# Editing a minibinder against L-rhamnose mutarotase

The target is L-rhamnose mutarotase from Micromonosporaceae.

Target sequence: MQVIGLHTRLKPGLEAEYERIHAKLSPEHEQALRESGVHSWHIWRDGLDLFHTIVCDDWDGMEASMGRLELTERWHQIIHPLLDMAVSQRGPLPLVWRLPDPAAPTGTTDPT

Starting binder sequence: QEPLRAEDLTPEDEAEKERAKRRLRELKAAVERNPGDDRLHQEFFRNAHRAYRRFPDIDSDFFFFLLF

Predicted starting complex, target first:
């Protein structure tokens, strides 16, 4: 289980378009992410800057699994023109600090 | 193209895998020198998708691939 932080950035004037295309992803896309080991994905926007937090099983494995899919290639054609790619391809950020979990989860079976 | 399993690679397949990795490293370096060039980013993504389809275990350390 990994917690991933990303920083990406919009080209100027594309804030509303970015939010519009994320308002509802297709069920196919959502299922592909879950099947690739993503448990959650949050995106916050501050001006042009976008901050992502992802909980996943294995980031590299998820990228490989998603990277084989045609839907990901189609998505890149839609999303990449909205982004300032000089910023948006830096990859996972270094984790500086995490509040320790006093009750660590046990594999795939957690009390809820 | 069909995905190749790591244990099924011939010497020719290993050479193809190494050429794909070298191409991706070259494209990543070109992107880093010209980060505003959308054509280079598109070329990088096209090659990355092709490599992952062919070699699912290919090393991704030289590339942040998934944009969202």
């Amino acid at each position: 289980m990994q917690v991933i932080g990303l920083h990406t950035r919009l080209k100027p004037g594309l804030e509303a378009e970015y939010e519009r295309i994320h308002a509802k992803l297709s069920p196919e896309h959502e299922q592909a992410l879950r099947e690739s080991g993503v448990h959650s994905w949050h995106i916050w926007r501050d001006g042009l800057d976008l901050f992502h937090t992802i909980v996943c099983d294995d980031w590299d494995g998820m990228e490989a699994s998603m990277g084989r899919l045609e839907l990901t290639e189609r998505w890149h054609q839609i999303i990449h023109p909205l982004l300032d790619m000089a910023v948006s391809q830096r990859g996972p950020l270094p984790l500086v600090w995490r509040l320790p979990d006093p009750a660590a989860p046990t594999g795939t079976t957690d009390p809820t | 193209q069909e995905p190749l399993r790591a244990e099924d690679l011939t010497p020719e397949d290993e050479a193809e895998k190494e050429r794909a990795k070298r191409r991706l490293r070259e494209l990543k370096a070109a992107v880093e020198r010209n980060p505003g060039d959308d054509r280079l980013h598109q070329e990088f993504f096209r090659n990355a998708h092709r490599a992952y389809r062919r070699f699912p275990d290919i090393d991704s350390d030289f590339f942040f691939f998934l944009l969202f």

All structures and outcomes described here are predictions from a structural model, plausible but not verified by measurement.

## 1. F45M and F68Q

Predicted binding after F45M and F68Q is better than that of the starting design. In binder helix 2, M45 stays against target H76 and H80 but gives up M85 and Q89. At the binder's C-terminus, Q68 keeps the backbone hydrogen bonds to target Y18 and H22 and the packing with W41 and W75, while shedding the ring's packing with H22, L25, H29, L33 and I43. This pocket apparently does not require an aromatic ring, although the lost contacts do not explain the gain. Both edits carry forward.

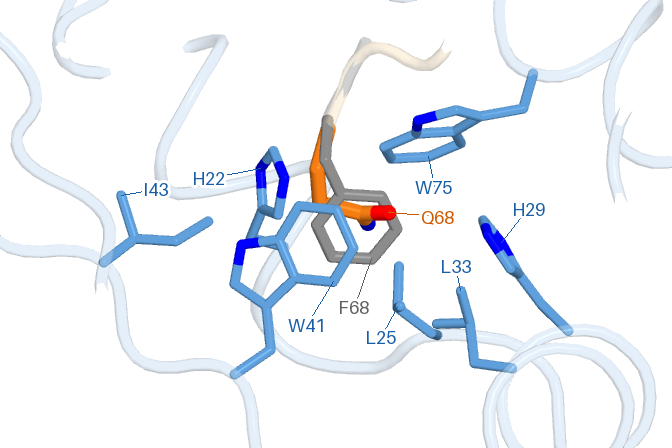
F68Q beside target H22, L25, W41 and W75, with the old side chain in gray, the new one in orange and target residues in blue. The close-ups each come from a single predicted structure, whose polar contacts are dashed; the description keeps to bonds found in a majority of the models.

## 2. H41Y

After H41Y, the binder is expected to lose affinity relative to the running best. The tyrosine, in helix 2, still meets target H80 and M85 but no longer Q89. Farther along the helix, binder H49 loses its hydrogen bond to target H76, suggesting that the larger ring shifts how the helix sits. The edit is dropped.

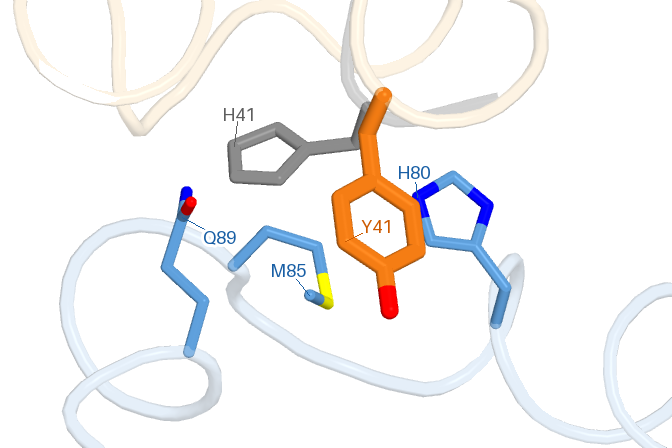
H41Y with target H80, M85 and Q89.

## 3. H49R, F65N and Q68I

After H49R, F65N and Q68I, the computed affinity for the target is far lower. In the running best, H49 of helix 2 hydrogen-bonds to target H76 and the G67 backbone. In the binder's C-terminal loop, F65 rests against those same residues and Q68 against target W41 and W75. The variant cannot be placed reliably on the target, so the cause is unresolved, and it is discarded.

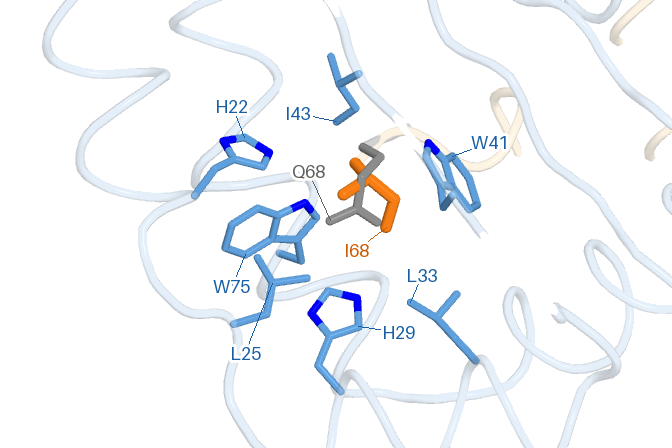
Q68I among target H22, H29, L33, W41 and W75.

## 4. H49Q, Y52K and F64E

Carrying H49Q, Y52K and F64E, the binder is predicted to bind far worse than the running best. Besides replacing the histidine, the variant puts charges in place of binder Y52, which covers target A64, G67 and R68, and binder F64, which meets target W59, G91 and P92. Losing aromatic packing may contribute, but there is no dependable bound structure to confirm it. None of the edits is kept.

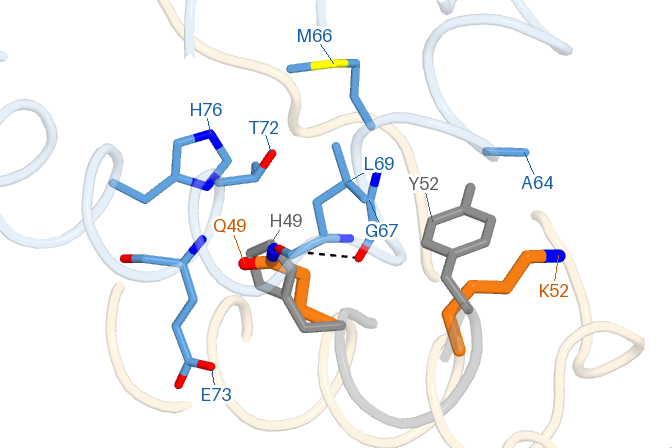
H49Q and Y52K near target A64, G67, T72, E73 and H76.

## 5. P35L and H49K

Modelled binding after P35L and H49K is far worse than that of the running best. Binder P35, in the loop before helix 2, shares a backbone hydrogen bond with target A86, and leucine may loosen that loop. Lysine could complement target E73 but may not reproduce the hydrogen bonds of binder H49. The bound arrangement is too uncertain to test either idea, and both edits are dropped.

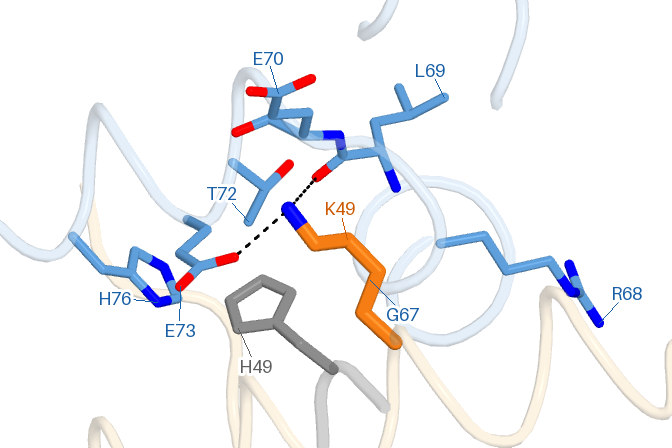
H49K facing target G67, T72, E73 and H76.

## 6. P56G

After P56G, the binder is expected to show roughly the same affinity as the running best. The proline, in the loop after helix 2, leans against target R68, whereas glycine hydrogen-bonds to that residue through its backbone. Binder H41 also gains a hydrogen bond to target Q89. These gains may offset the lost packing and rigidity. The running best retains P56.

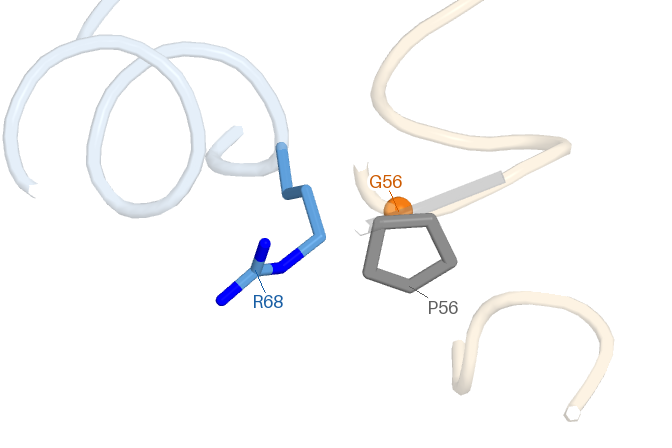
P56G next to target R68.

## 7. M45Y, Y52M and L67I

After M45Y, Y52M and L67I, the predicted affinity is higher. Binder Y45 adds target M85 and Q89 to the H76 and H80 that methionine reaches, while binder M52 covers the same target residues as the tyrosine it replaces. In the C-terminal loop, I67 keeps the backbone hydrogen bonds to target W75 and H76, but its packing moves from H76, I79, L83 and M85 to I79 and H80. The broad ring at 45 plausibly helps, though no edit is isolated. This variant becomes the running best.

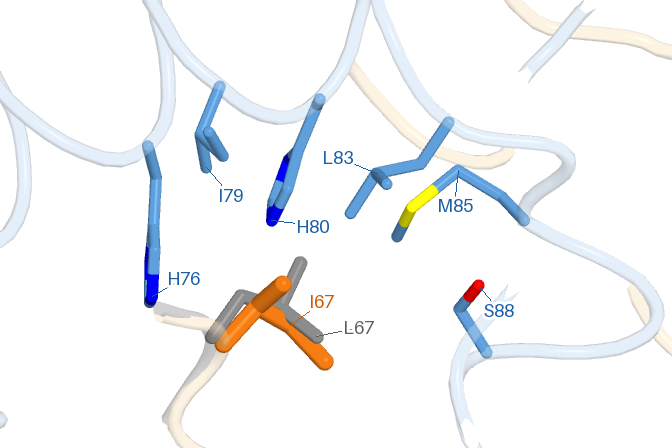
L67I among target H76, I79, H80, L83 and M85.

## 8. H49Q and Q68Y

Carrying H49Q and Q68Y, the binder is computed to bind far worse than the running best. Binder Q49 hydrogen-bonds to the target backbone at G67 and L69 but loses the histidine's bond to target H76 and its contact with T72. Binder Y68 fills more of the terminal pocket, adding target L25, L33 and a hydrogen bond to H29. The missing H76 bond may outweigh these additions, or tyrosine may itself fit poorly. Neither edit is kept.

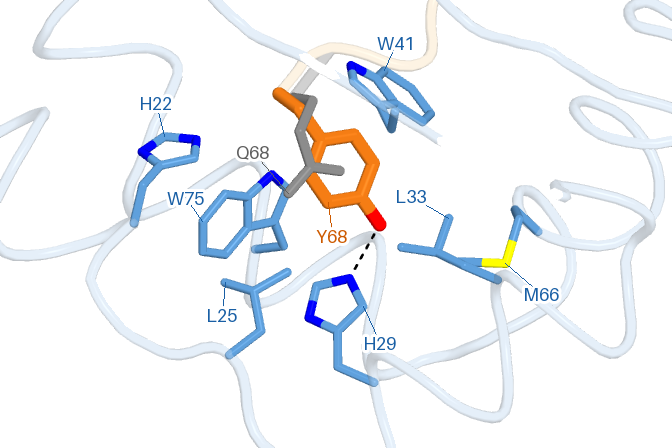
Q68Y with target L25, H29, L33, W41 and W75.

## 9. H49S and R53N

Predicted binding after H49S and R53N is far weaker than that of the running best. The short serine only grazes target G67 and E73 and does not bond to H76. One helical turn away, binder N53 bonds to the backbone of target R68 but cannot replace arginine's salt bridge with target E73. Together the edits probably loosen the hold of helix 2, and both are dropped.

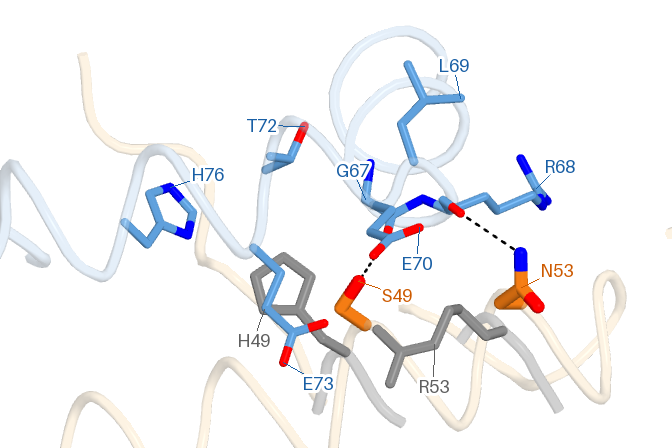
H49S and R53N opposite target G67, R68, E73 and H76.

## 10. P35L and Y45L

After P35L and Y45L, the binder is expected to show a large loss in affinity relative to the running best. Binder L35 touches target A86 as proline does, but binder L45 retains only target H80, losing H76, M85 and Q89. Binder H41 also loses its hydrogen bond to target Q89. Leucine may lack the reach to target H76 that phenylalanine, methionine and tyrosine share, although a cost from P35L remains possible. The variant is set aside.

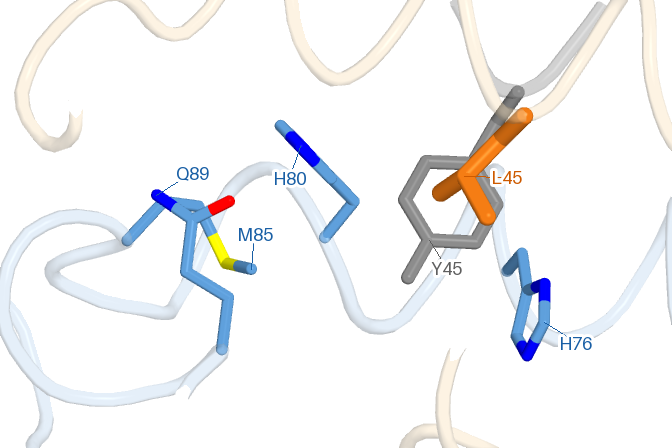
Y45L beside target H76, H80, M85 and Q89.

## 11. D38I, F65T and L66H

After D38I, F65T and L66H, the modelled affinity is lower. In helix 2, I38 trades the salt bridge with target K11 for packing against H80 and M85. Binder T65 keeps target Q89 but loses R90 and G91, which F65 reaches in the running best. Binder H66 brings a polar ring to target W41, M62 and M66 and loses packing with E63. The broken charge pair and the added polarity are both plausible costs. No edit carries forward.

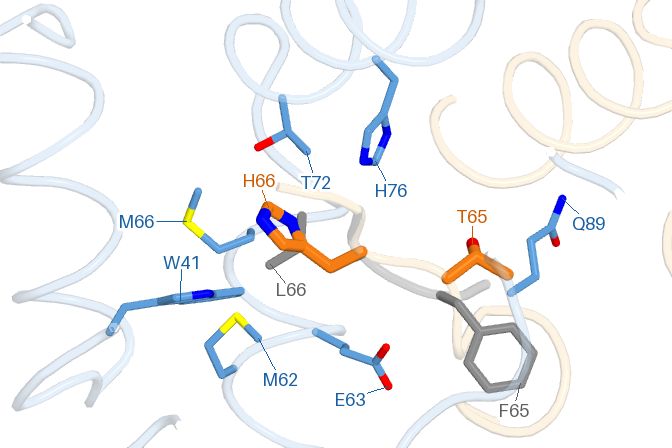
L66H and F65T with target W41, M62, E63, M66 and Q89.

## 12. M52V

Carrying M52V, the binder is predicted to bind worse than the running best. Valine stays against target G67 and R68 but loses A64, and binder F64 parts from target H76. A short, β-branched side chain probably spans this patch less well, and it is generally less favorable in a helix. The binder keeps M52.

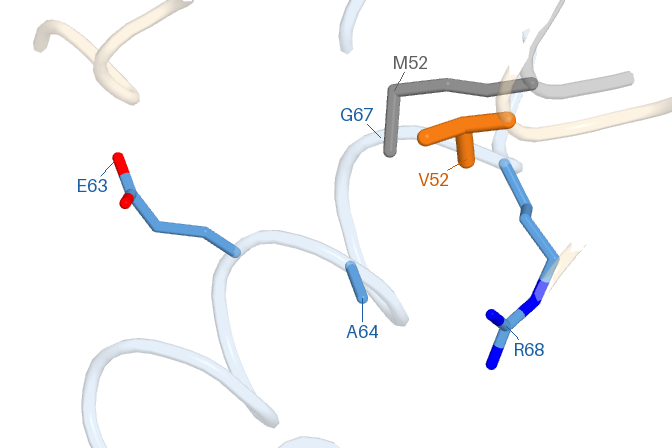
M52V near target E63, A64, G67 and R68.

## 13. M52Y, P56A and I67L

Computed binding after M52Y, P56A and I67L is worse than that of the running best. Binder Y52 and A56 both lose packing with target R68, though the alanine keeps the backbone hydrogen bond to it. Binder L67 turns from target I79 and H80 toward L83 and M85. Reduced cover of target R68 or the shifted leucine could account for the decline. All three edits are dropped.

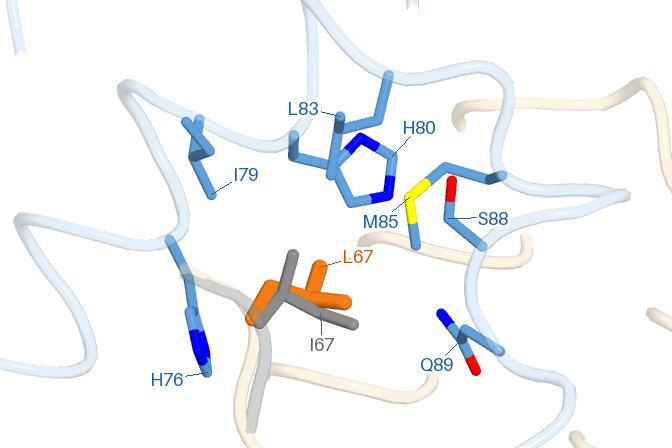
I67L among target I79, H80, L83 and M85.

## 14. F44L, M52Y and F65K

After F44L, M52Y and F65K, the binder is expected to lose affinity relative to the running best. Position 44, in helix 2, makes no lasting target contact with either side chain. Binder Y52 retains only target G67, losing A64 and R68, and binder K65 retains only target Q89. Binder Y45 gains a hydrogen bond to target Q89. Thinner packing may explain the loss, but this variant cannot assign it to one edit. The running best is unchanged.

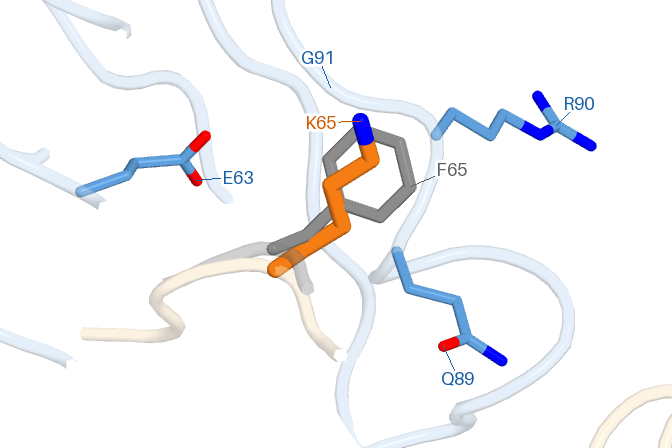
F65K with target E63, Q89, R90 and G91.

## 15. P35I, H49N and L66R

After P35I, H49N and L66R, the predicted affinity is far lower. Binder I35 still meets target A86, and binder N49 keeps the bond to the target G67 backbone but not to H76. Binder R66 makes only glancing contacts, losing leucine's packing with target W41, M62 and M66 and its backbone bond to E63. A charge probably suits this largely nonpolar site poorly, and the lost H76 bond may add to the cost. The variant is discarded.

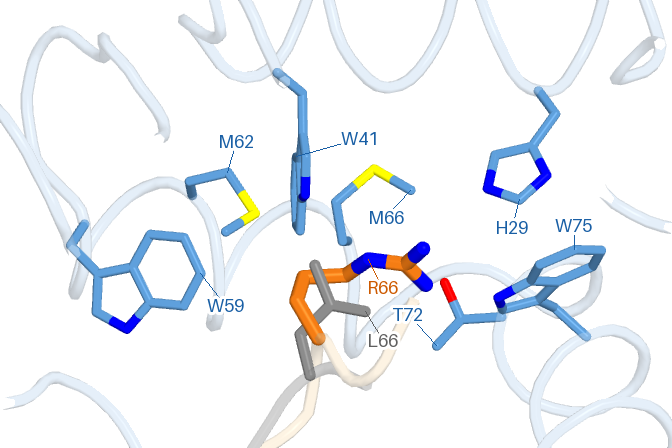
L66R near target W41, W59, M62, M66 and W75.

## 16. L66W

Carrying L66W, the binder is modelled as binding worse than the running best. Tryptophan keeps target W41, M62, M66 and the backbone bond to E63, and extends to H29, L33, T72 and W75. The wider contacts do not explain the decline, though the bulky indole may fit only with strain. The binder keeps L66.

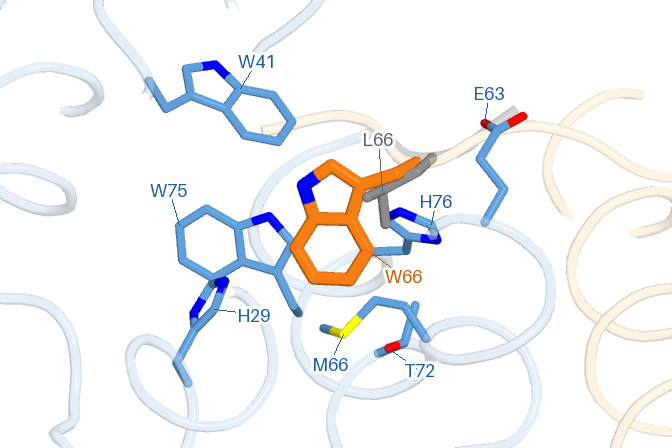
L66W among target H29, W41, M66, T72 and W75.

## 17. D38A and Q68D

Predicted binding after D38A and Q68D is far worse than that of the running best. Binder A38 loses the salt bridge with target K11 and has no stable contact in its place. Binder D68 stays against target W41 and exchanges packing with W75 for a hydrogen bond. Removing a paired charge while adding one to a partly hydrophobic pocket may be costly at both sites. Neither edit is kept.

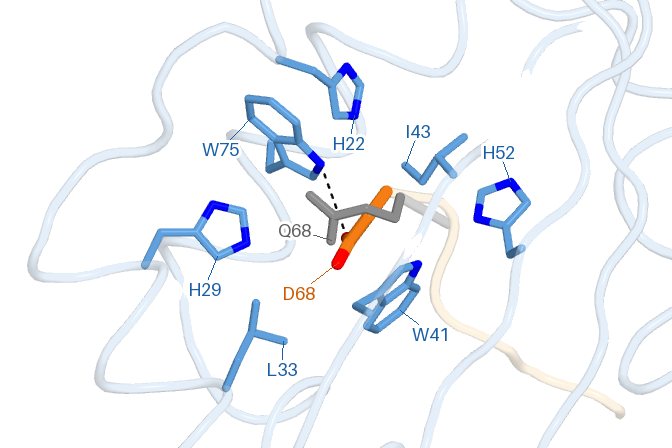
Q68D with target H22, H29, L33, W41 and W75.

## 18. F65K

After F65K alone, the binder is expected to gain affinity over the running best. Lysine lies along target Q89 and G91 and gives up R90, while binder Y45 gains a hydrogen bond to target Q89. No new salt bridge appears, so the benefit may come from that bond or from a polar side chain suiting this loop position. The same edit and bond occur in variant 14, which suggests that the loss there involves F44L, M52Y or both. F65K carries forward.

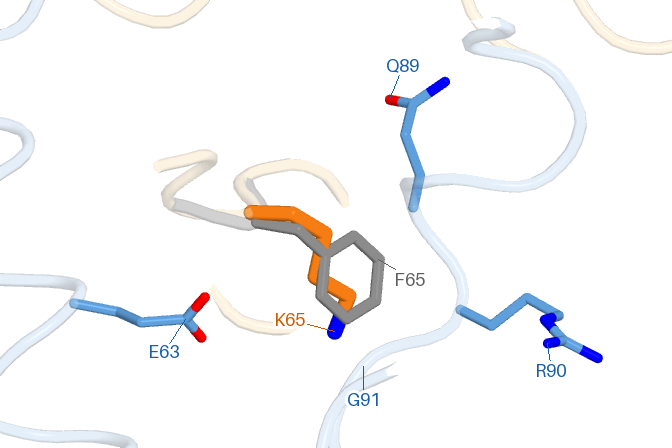
F65K beside target E63, Q89, R90 and G91.

## The final design and what the target favors

Variant 18 is the best design overall, with predicted binding far better than that of the start. Its net edits are F45Y, Y52M, F65K, L67I and F68Q.

Final binder sequence: QEPLRAEDLTPEDEAEKERAKRRLRELKAAVERNPGDDRLHQEFYRNAHRAMRRFPDIDSDFFFKLIQ

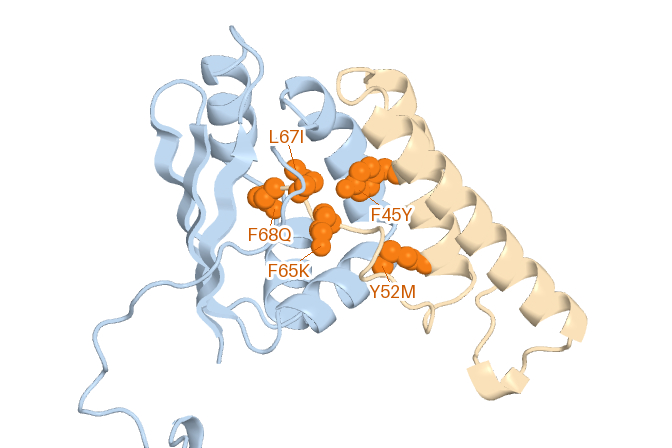
The whole final complex, with the target in pale blue, the binder in pale orange and the side chains that differ from the start as orange spheres.

The predictions favor an interface carried by binder helix 2 and the C-terminal loop. On the helix, they favor charge pairs from binder D38 to target K11 and from binder R53 to target E73. Position 41 prefers histidine to tyrosine, position 45 suits a side chain such as tyrosine that spans target H76, H80 and Q89, and position 52 suits a flexible methionine across target A64, G67 and R68. Binder H49 bridges the target G67 backbone and H76. Every variant replacing it is predicted to bind far worse, as is every variant replacing binder P35, though all of these carry other edits too.

In the loop, the predictions favor lysine over phenylalanine at 65 and a medium-sized nonpolar leucine at 66, against target W41, M62 and M66. Isoleucine at 67 and neutral glutamine at 68 are supported only in combination with other edits. Backbone hydrogen bonds hold binder L66 to target E63, binder I67 to target W75 and H76, and binder Q68 to target Y18 and H22.

The predictions argue against valine at binder position 52 and tryptophan at 66. With less certainty, because the edits come in groups, they also argue against breaking the salt bridges, shortening 45 to leucine, making 66 polar or charged, and making 68 acidic. A side chain's fit to its site appears to matter more than how much of the target it touches.